The starting design is a 94-residue minibinder that lays two helices against its target, a Mor transcription activator domain-containing protein from Bacillales. All structures and binding effects described here are inferred by computation, and none has been observed experimentally.

The target sequence, which may be one domain of the protein: MKYQTVEDVLPENLILEIQKYIDGEFLYIPVRSKKSWGSKSGIKTRLKERNIMMKKDFANGTSIEELAEKYFLSESTIKNIVYRK

The starting binder: SVPTYLRMLAATVTEFNGDLARARAVDDDIKEVRRRLAASSDGETRADLQDMLSQLLDLQKVLVKSMARLAKKLRRLARELAEEREREAAAAHN

Folding the sequences together gives this model.
Amino acid sequence: MKYQTVEDVLPENLILEIQKYIDGEFLYIPVRSKKSWGSKSGIKTRLKERNIMMKKDFANGTSIEELAEKYFLSESTIKNIVYRK
Amino acid sequence: SVPTYLRMLAATVTEFNGDLARARAVDDDIKEVRRRLAASSDGETRADLQDMLSQLLDLQKVLVKSMARLAKKLRRLARELAEEREREAAAAHN
Repeated sequence: MKYQTVEDVLPENLILEIQKYIDGEFLYIPVRSKKSWGSKSGIKTRLKERNIMMKKDFANGTSIEELAEKYFLSESTIKNIVYRK
Repeated sequence: SVPTYLRMLAATVTEFNGDLARARAVDDDIKEVRRRLAASSDGETRADLQDMLSQLLDLQKVLVKSMARLAKKLRRLARELAEEREREAAAAHN
């Protein structure tokens, strides 16, 4: 899927100004290579681990609405996950 | 103030780029799950893959909506910054 970029949204001169501001204020910004992706843990494992964390958050009192915001999922999907055995 | 708008723009760009990176990673996962579905004939394995795909598609959809909201915010902040700069320039001239 082709996604919109900051270059598509803001004028180039403003992007350059913002970049200089970010570099000056956040001198240490970790840059991660695409090669450091989690190739050792597969998609199923990553989803399972995320869902385990989500269930723990729910048990600790985090609402369905808060979970949807945190995990970028619909409330319907959150409910399906946290009520699942 | 101009520095306030620049800080808000910088934070919003950072959030947008984070969503973009995650959306691209999710897109790669979707492509792989679809490839496995095309190659799979086992009913239990296919059911697992379909469940994974459903979760990934929901994640993609919400990330795209988040990016659209952030893009609108970036455009608004850019306009407000430009207006603030004109006000400050006018005040300095007087």

The binder's first helix runs from a hydrophobic patch around target I18 and Y21, past target Y3, to target I43. Its second helix returns across target K44, R50 and the F72–S74 loop to reach target V9 and E17. Each candidate is made from the best design so far and compared with it.

What happens with E32Y, which replaces a first-helix glutamate resting against target I43? The result is a large predicted loss. The tyrosine still touches I43, so the contacts do not explain it, although the lost charge or added bulk may matter.

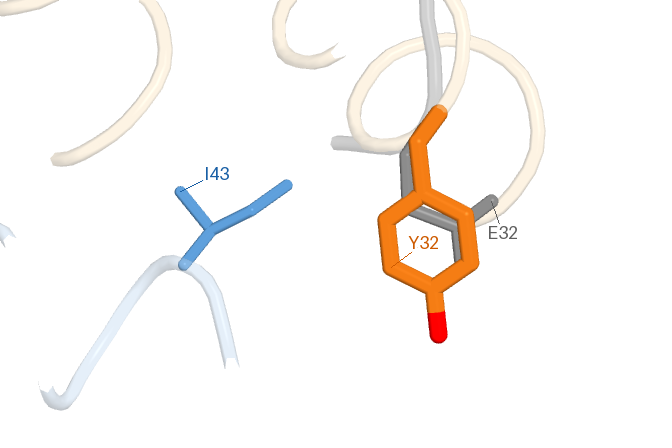
E32Y beside target I43, with the old side chain in gray, the new one in orange and target residues in blue. In every panel, a dashed line is a polar contact in that particular model; the text goes by what most predictions agree on, which may be fewer bonds.

How does the pair A10I and D58G fare? Binder A10 sits against target Y21 and I22, while binder D58 touches target L73 and hydrogen-bonds to target S74 and T77. Predicted binding is much weaker. The pose shifts, the isoleucine meets target I18 and Y21, and the glycine makes no lasting contact. Losing the aspartate's hydrogen bonds is a plausible cause, but crowding by the isoleucine could contribute.

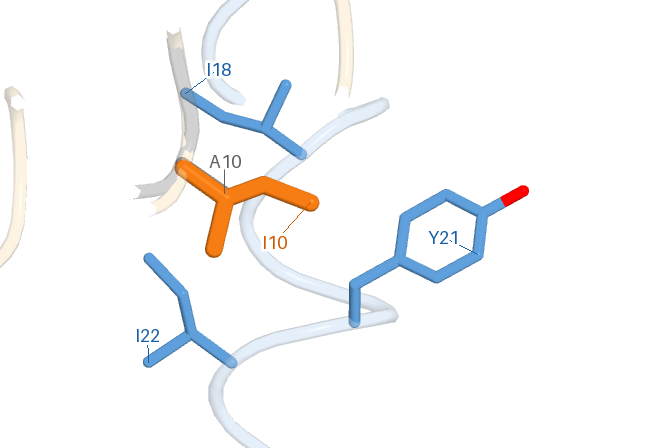
A10I with target I18, Y21 and I22, the old binder overlaid on the new pose.

What does Q60R do, in place of a second-helix glutamine that touches target M1 and hydrogen-bonds to target Y3? It is predicted to be beneficial and is carried forward. The arginine keeps the M1 contact, while Y3 now hydrogen-bonds to binder D27. Arginine may suit the neighbourhood of that acidic residue, though the contacts give no clear reason for the gain.

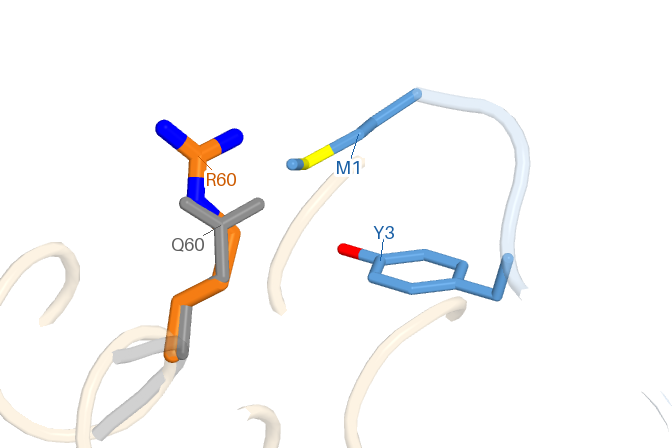
Q60R next to target M1 and Y3.

What if L20Y and A23K enlarge two first-helix residues that both lean on target Y3? The pair is predicted to be deleterious. The tyrosine reaches target Q4, T5 and V31, and the lysine finds no stable partner. Binder D27 and V64 also lose hold of Y3, which suggests that the new contacts cannot make up for disturbing the residues around this ring.

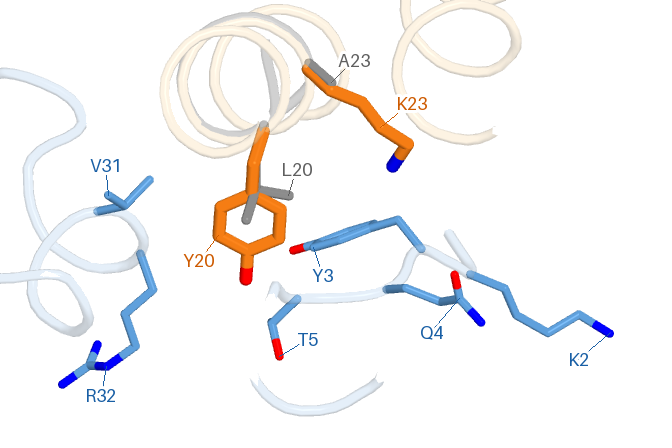
L20Y and A23K among target K2, Y3, Q4, T5, V31 and R32.

What comes of combining L6M with R85V? Binder L6, on the first helix, lies against target E17 and Y21, and binder R85, on the second, forms a salt bridge with the same E17. Predicted binding is weaker. Neither replacement stays in contact, the pose moves, and binder R7 and L9 come away from the hydrophobic patch. The pair probably loosens this end of the interface, though the share of each mutation is unknown.

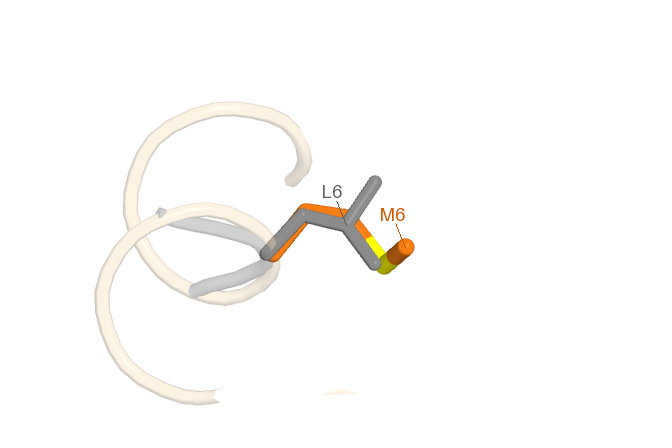
L6M, with the old binder overlaid on the new pose and no target residue near enough to draw.

Does S54A matter, at a second-helix serine with no regular target contact? It is predicted to be neutral and is not kept. Alanine makes no lasting contact either, so the hydroxyl appears to contribute little to the interface.

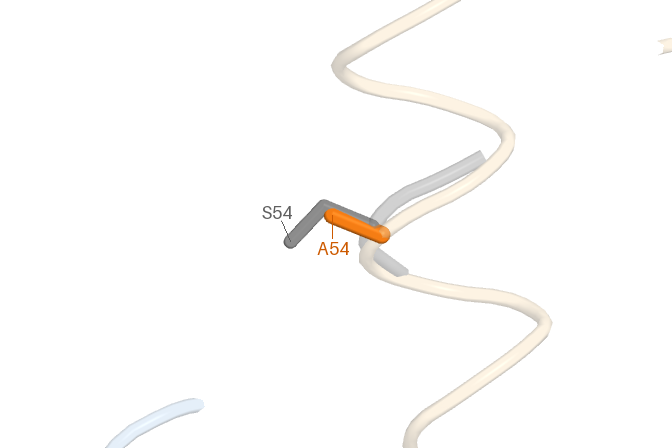
S54A, with no target residue near enough to draw.

How do D48K and Q55R affect the second helix? Binder D48 forms a salt bridge with target K44, and binder Q55 hydrogen-bonds to target R50 and N51. Together the mutations bring a large predicted loss. Neither new residue holds on to the target, the pose shifts, and the salt bridge from binder D51 to target R84 also disappears. Repulsion is a likely factor, since both mutations put positive charge opposite a basic surface.

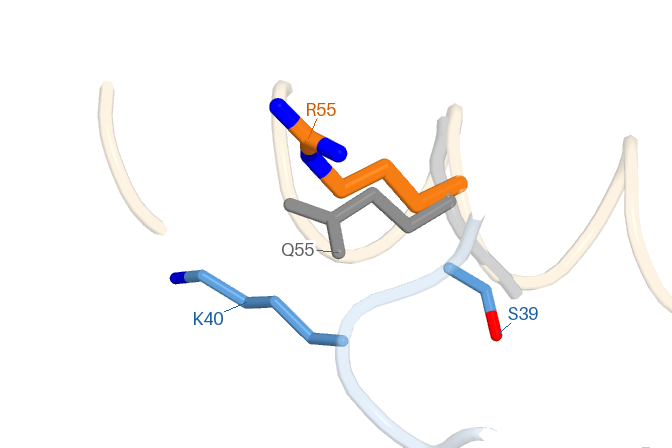
Q55R with target S39 and K40, the old binder superimposed on the new pose.

What about E32N with A78R? Binder E32 rests on target I43, and binder A78, on the second helix, only grazes target L10 and L14. This candidate is predicted to be strongly deleterious. The asparagine retains I43, the arginine has no consistent partner, and binder A71 loses target V9. Arginine may fit poorly beside the leucines. As with E32Y, a negative charge is also removed, so either mutation could be responsible.

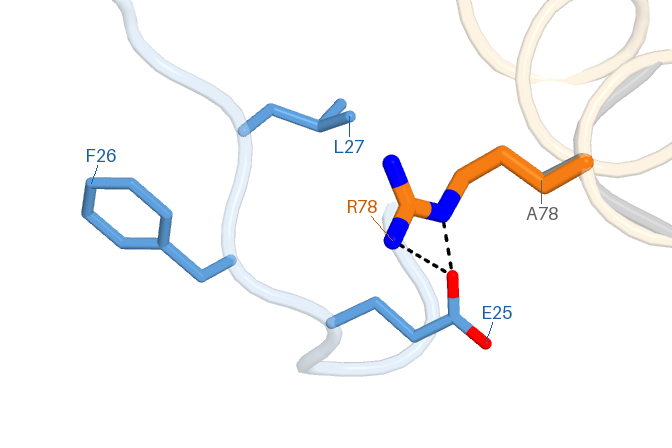
A78R with target E25, F26 and L27, the old binder overlaid on the new pose.

What follows from L9N, at a first-helix leucine nestled against target L14 and I18? Predicted binding is about the same, and the leucine stays. The asparagine makes no sustained contact and the binder adopts a different pose. That rearrangement may compensate for the lost packing, so the result says little about how well asparagine fits the original site.

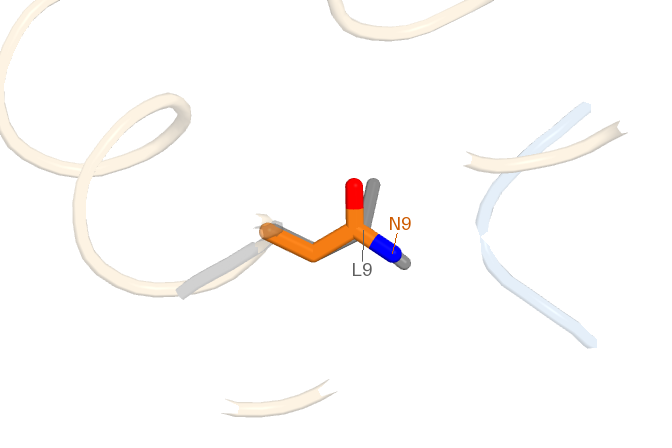
L9N, with the old binder superimposed on the new pose and no target residue in drawing range.

Does R69H make a difference, where the second-helix arginine has no persistent target contact? It gives a predicted loss. Histidine has no such contact either, leaving the result unexplained. A longer-range charge effect or histidine's lower helix preference could be involved.

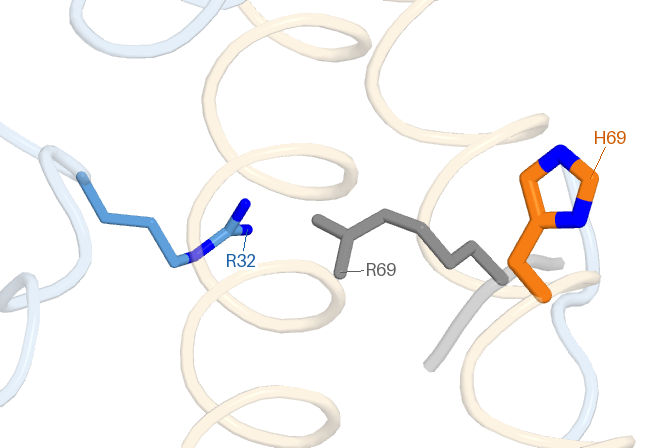
R69H near target R32.

What is the effect of Q55L with L59R? Binder Q55 hydrogen-bonds to target R50 and N51, and binder L59, a helical turn along, lies on target F72. The pair is predicted to be deleterious. The new leucine only brushes target R50, L73, T77 and I81. The arginine keeps F72 and hydrogen-bonds to the backbone of target Y71, but brings its charge close to R50. Lost hydrogen bonds and repulsion may both count, as may the broken salt bridge from binder D51 to target R84.

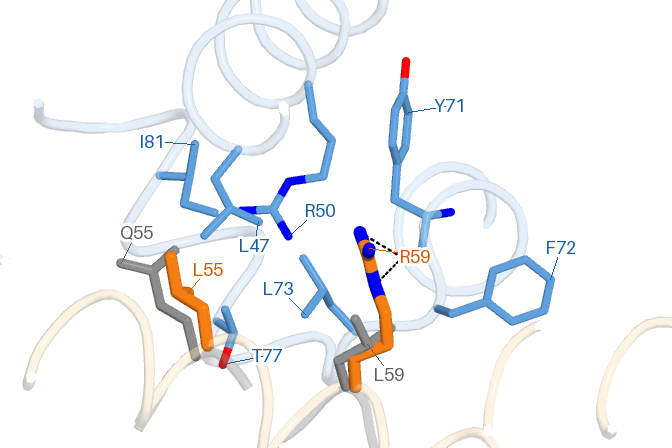
Q55L and L59R among target L47, R50, Y71, F72, L73, T77 and I81.

How does the binder respond to D29K and L56S? Its D29 touches target I43 and forms a salt bridge with target R46, while its L56, on the other helix, meets target L47. Predicted binding is far weaker. Both positions lose contact, the pose shifts, and binder E32, V33 and D48 give up their links to target I43 or K44. Charge reversal and lost hydrophobic packing are both plausible causes.

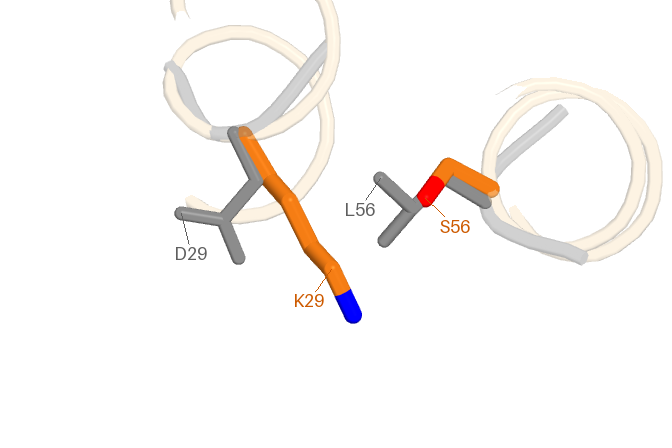
D29K and L56S, with the old binder overlaid on the new pose and no target residue close enough to show.

What does D27L change, at the first-helix aspartate that touches and hydrogen-bonds to target Y3? The outcome is a predicted loss. Leucine still lies against the ring, and binder R60 takes over the hydrogen bond. Since Y3 keeps a partner, the cost may come from removing a negative charge near that arginine.

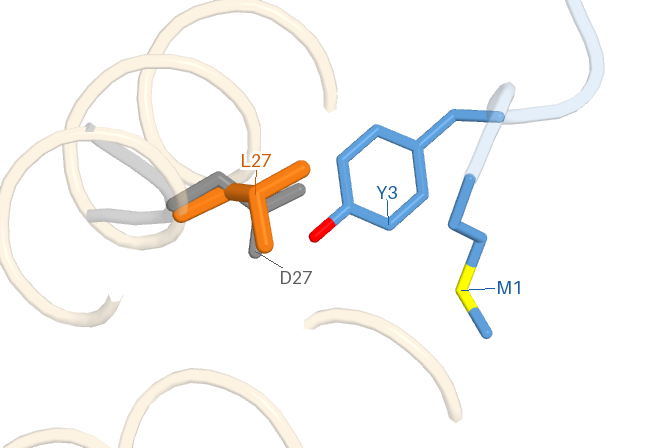
D27L beside target M1 and Y3.

What happens when L59N and S66R replace two second-helix residues that both touch target F72? Predicted binding is stronger, and both mutations join Q60R in the best design so far. The asparagine hydrogen-bonds to target R50 and the backbone of target Y71 and F72, and touches target L73. The arginine stays on F72, and binder V62 picks up target S74. A short, uncharged amide can both donate and accept hydrogen bonds, so it probably suits position 59 better than leucine or arginine, although neither mutation is tested alone.

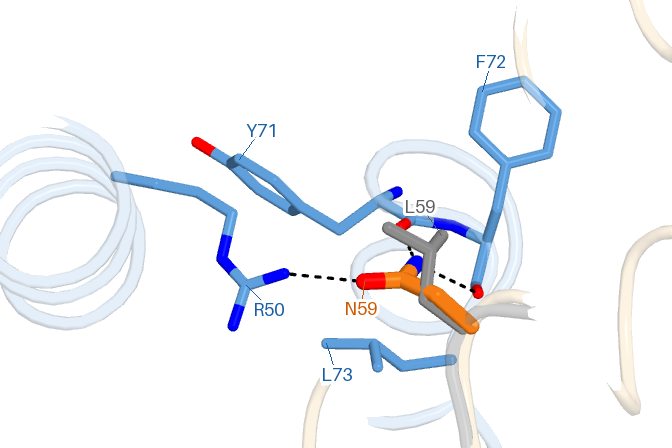
L59N with target R50, Y71, F72 and L73.

How does Q55F fare, exchanging the glutamine that hydrogen-bonds to target R50 and N51 for an aromatic ring? It is predicted to be strongly deleterious. The ring packs against target L47, R50, L73 and I81, but binder D51 loses its salt bridge and binder D58 loses packing against target L73 and T77. The added hydrophobic contact apparently cannot repay the missing hydrogen bonds and the disturbance to its neighbours.

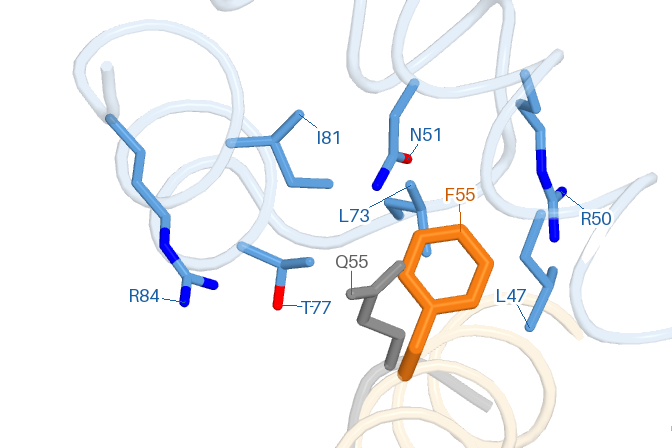
Q55F among target L47, R50, N51, L73, T77, I81 and R84.

What do R7K and D48E do together? Binder R7 lies against target Y21 and hydrogen-bonds to it, and binder D48 pairs with target K44. The candidate is predicted to be neutral and is not adopted. The lysine touches Y21 without the hydrogen bond, binder A10 gains contact with that ring, and the glutamate keeps the salt bridge. Preserving both charges and most contacts seems sufficient.

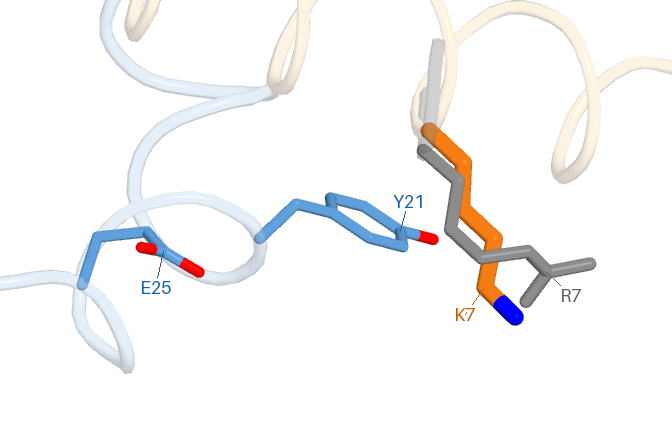
R7K near target Y21 and E25.

And R85K, at the binder arginine that forms a salt bridge with target E17? Predicted binding is essentially unchanged, so arginine is retained. Lysine makes the same bridge, suggesting that either positive side chain serves. Elsewhere, the hydrogen bond from binder D27 to target Y3 is lost at no apparent cost.

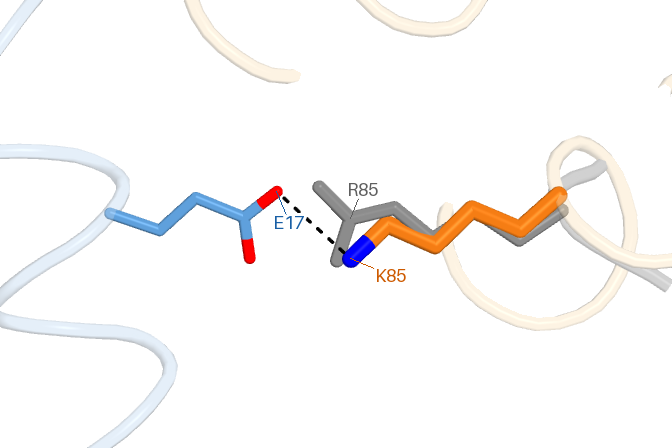
R85K beside target E17.

What results from E44R, a charge reversal at a binder loop residue with no lasting target contact? It is predicted to be neutral and is left out. The arginine likewise finds no partner, probably because it lies outside the interface, and added packing between binder D58 and target S74 brings no evident benefit.

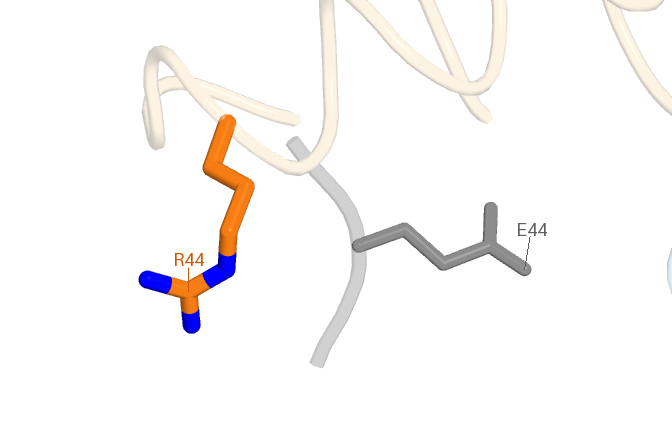
E44R, with the old binder superimposed on the new pose and no target residue close enough to show.

The best design overall carries Q60R, L59N and S66R. Its predicted binding is much stronger than that of the starting design, and its interface is modelled with confidence.

Its sequence: SVPTYLRMLAATVTEFNGDLARARAVDDDIKEVRRRLAASSDGETRADLQDMLSQLLDNRKVLVKRMARLAKKLRRLARELAEEREREAAAAHN

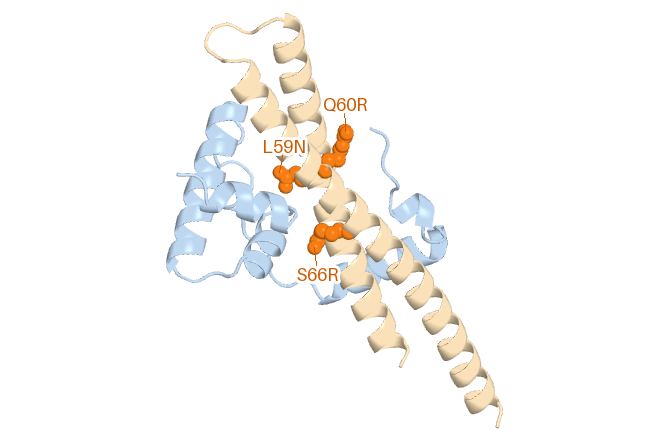
The whole final complex, with the target in pale blue, the binder in pale orange and the side chains changed by L59N, Q60R and S66R as orange spheres.

Against this target, the predictions favor a polar centre on the binder's second helix. Binder Q55, D58 and N59 supply hydrogen bonds to target R50, N51, T77 and the Y71–S74 stretch, with binder R66 resting on target F72. Every candidate that replaces Q55 or D58 is a predicted loss, even when it adds hydrophobic contact. Around this centre, the favored designs keep acidic residues at binder positions 29, 48 and 51, facing target R46, K44 and R84, and binder L56 against target L47. They also keep binder E32 and R69, for reasons the contacts do not reveal.

Near target M1 and Y3, the preferred binder residues are L20, A23, D27 and R60. Near target E17 and Y21, they are leucine at position 6 and either arginine or lysine at positions 7 and 85. Several of these preferences rest on paired mutations and are correspondingly less certain. The predictions argue against placing positive charge opposite the target's basic K44–R50 stretch, crowding target Y3, or trading the hydrogen bonds of binder Q55 for hydrophobic bulk.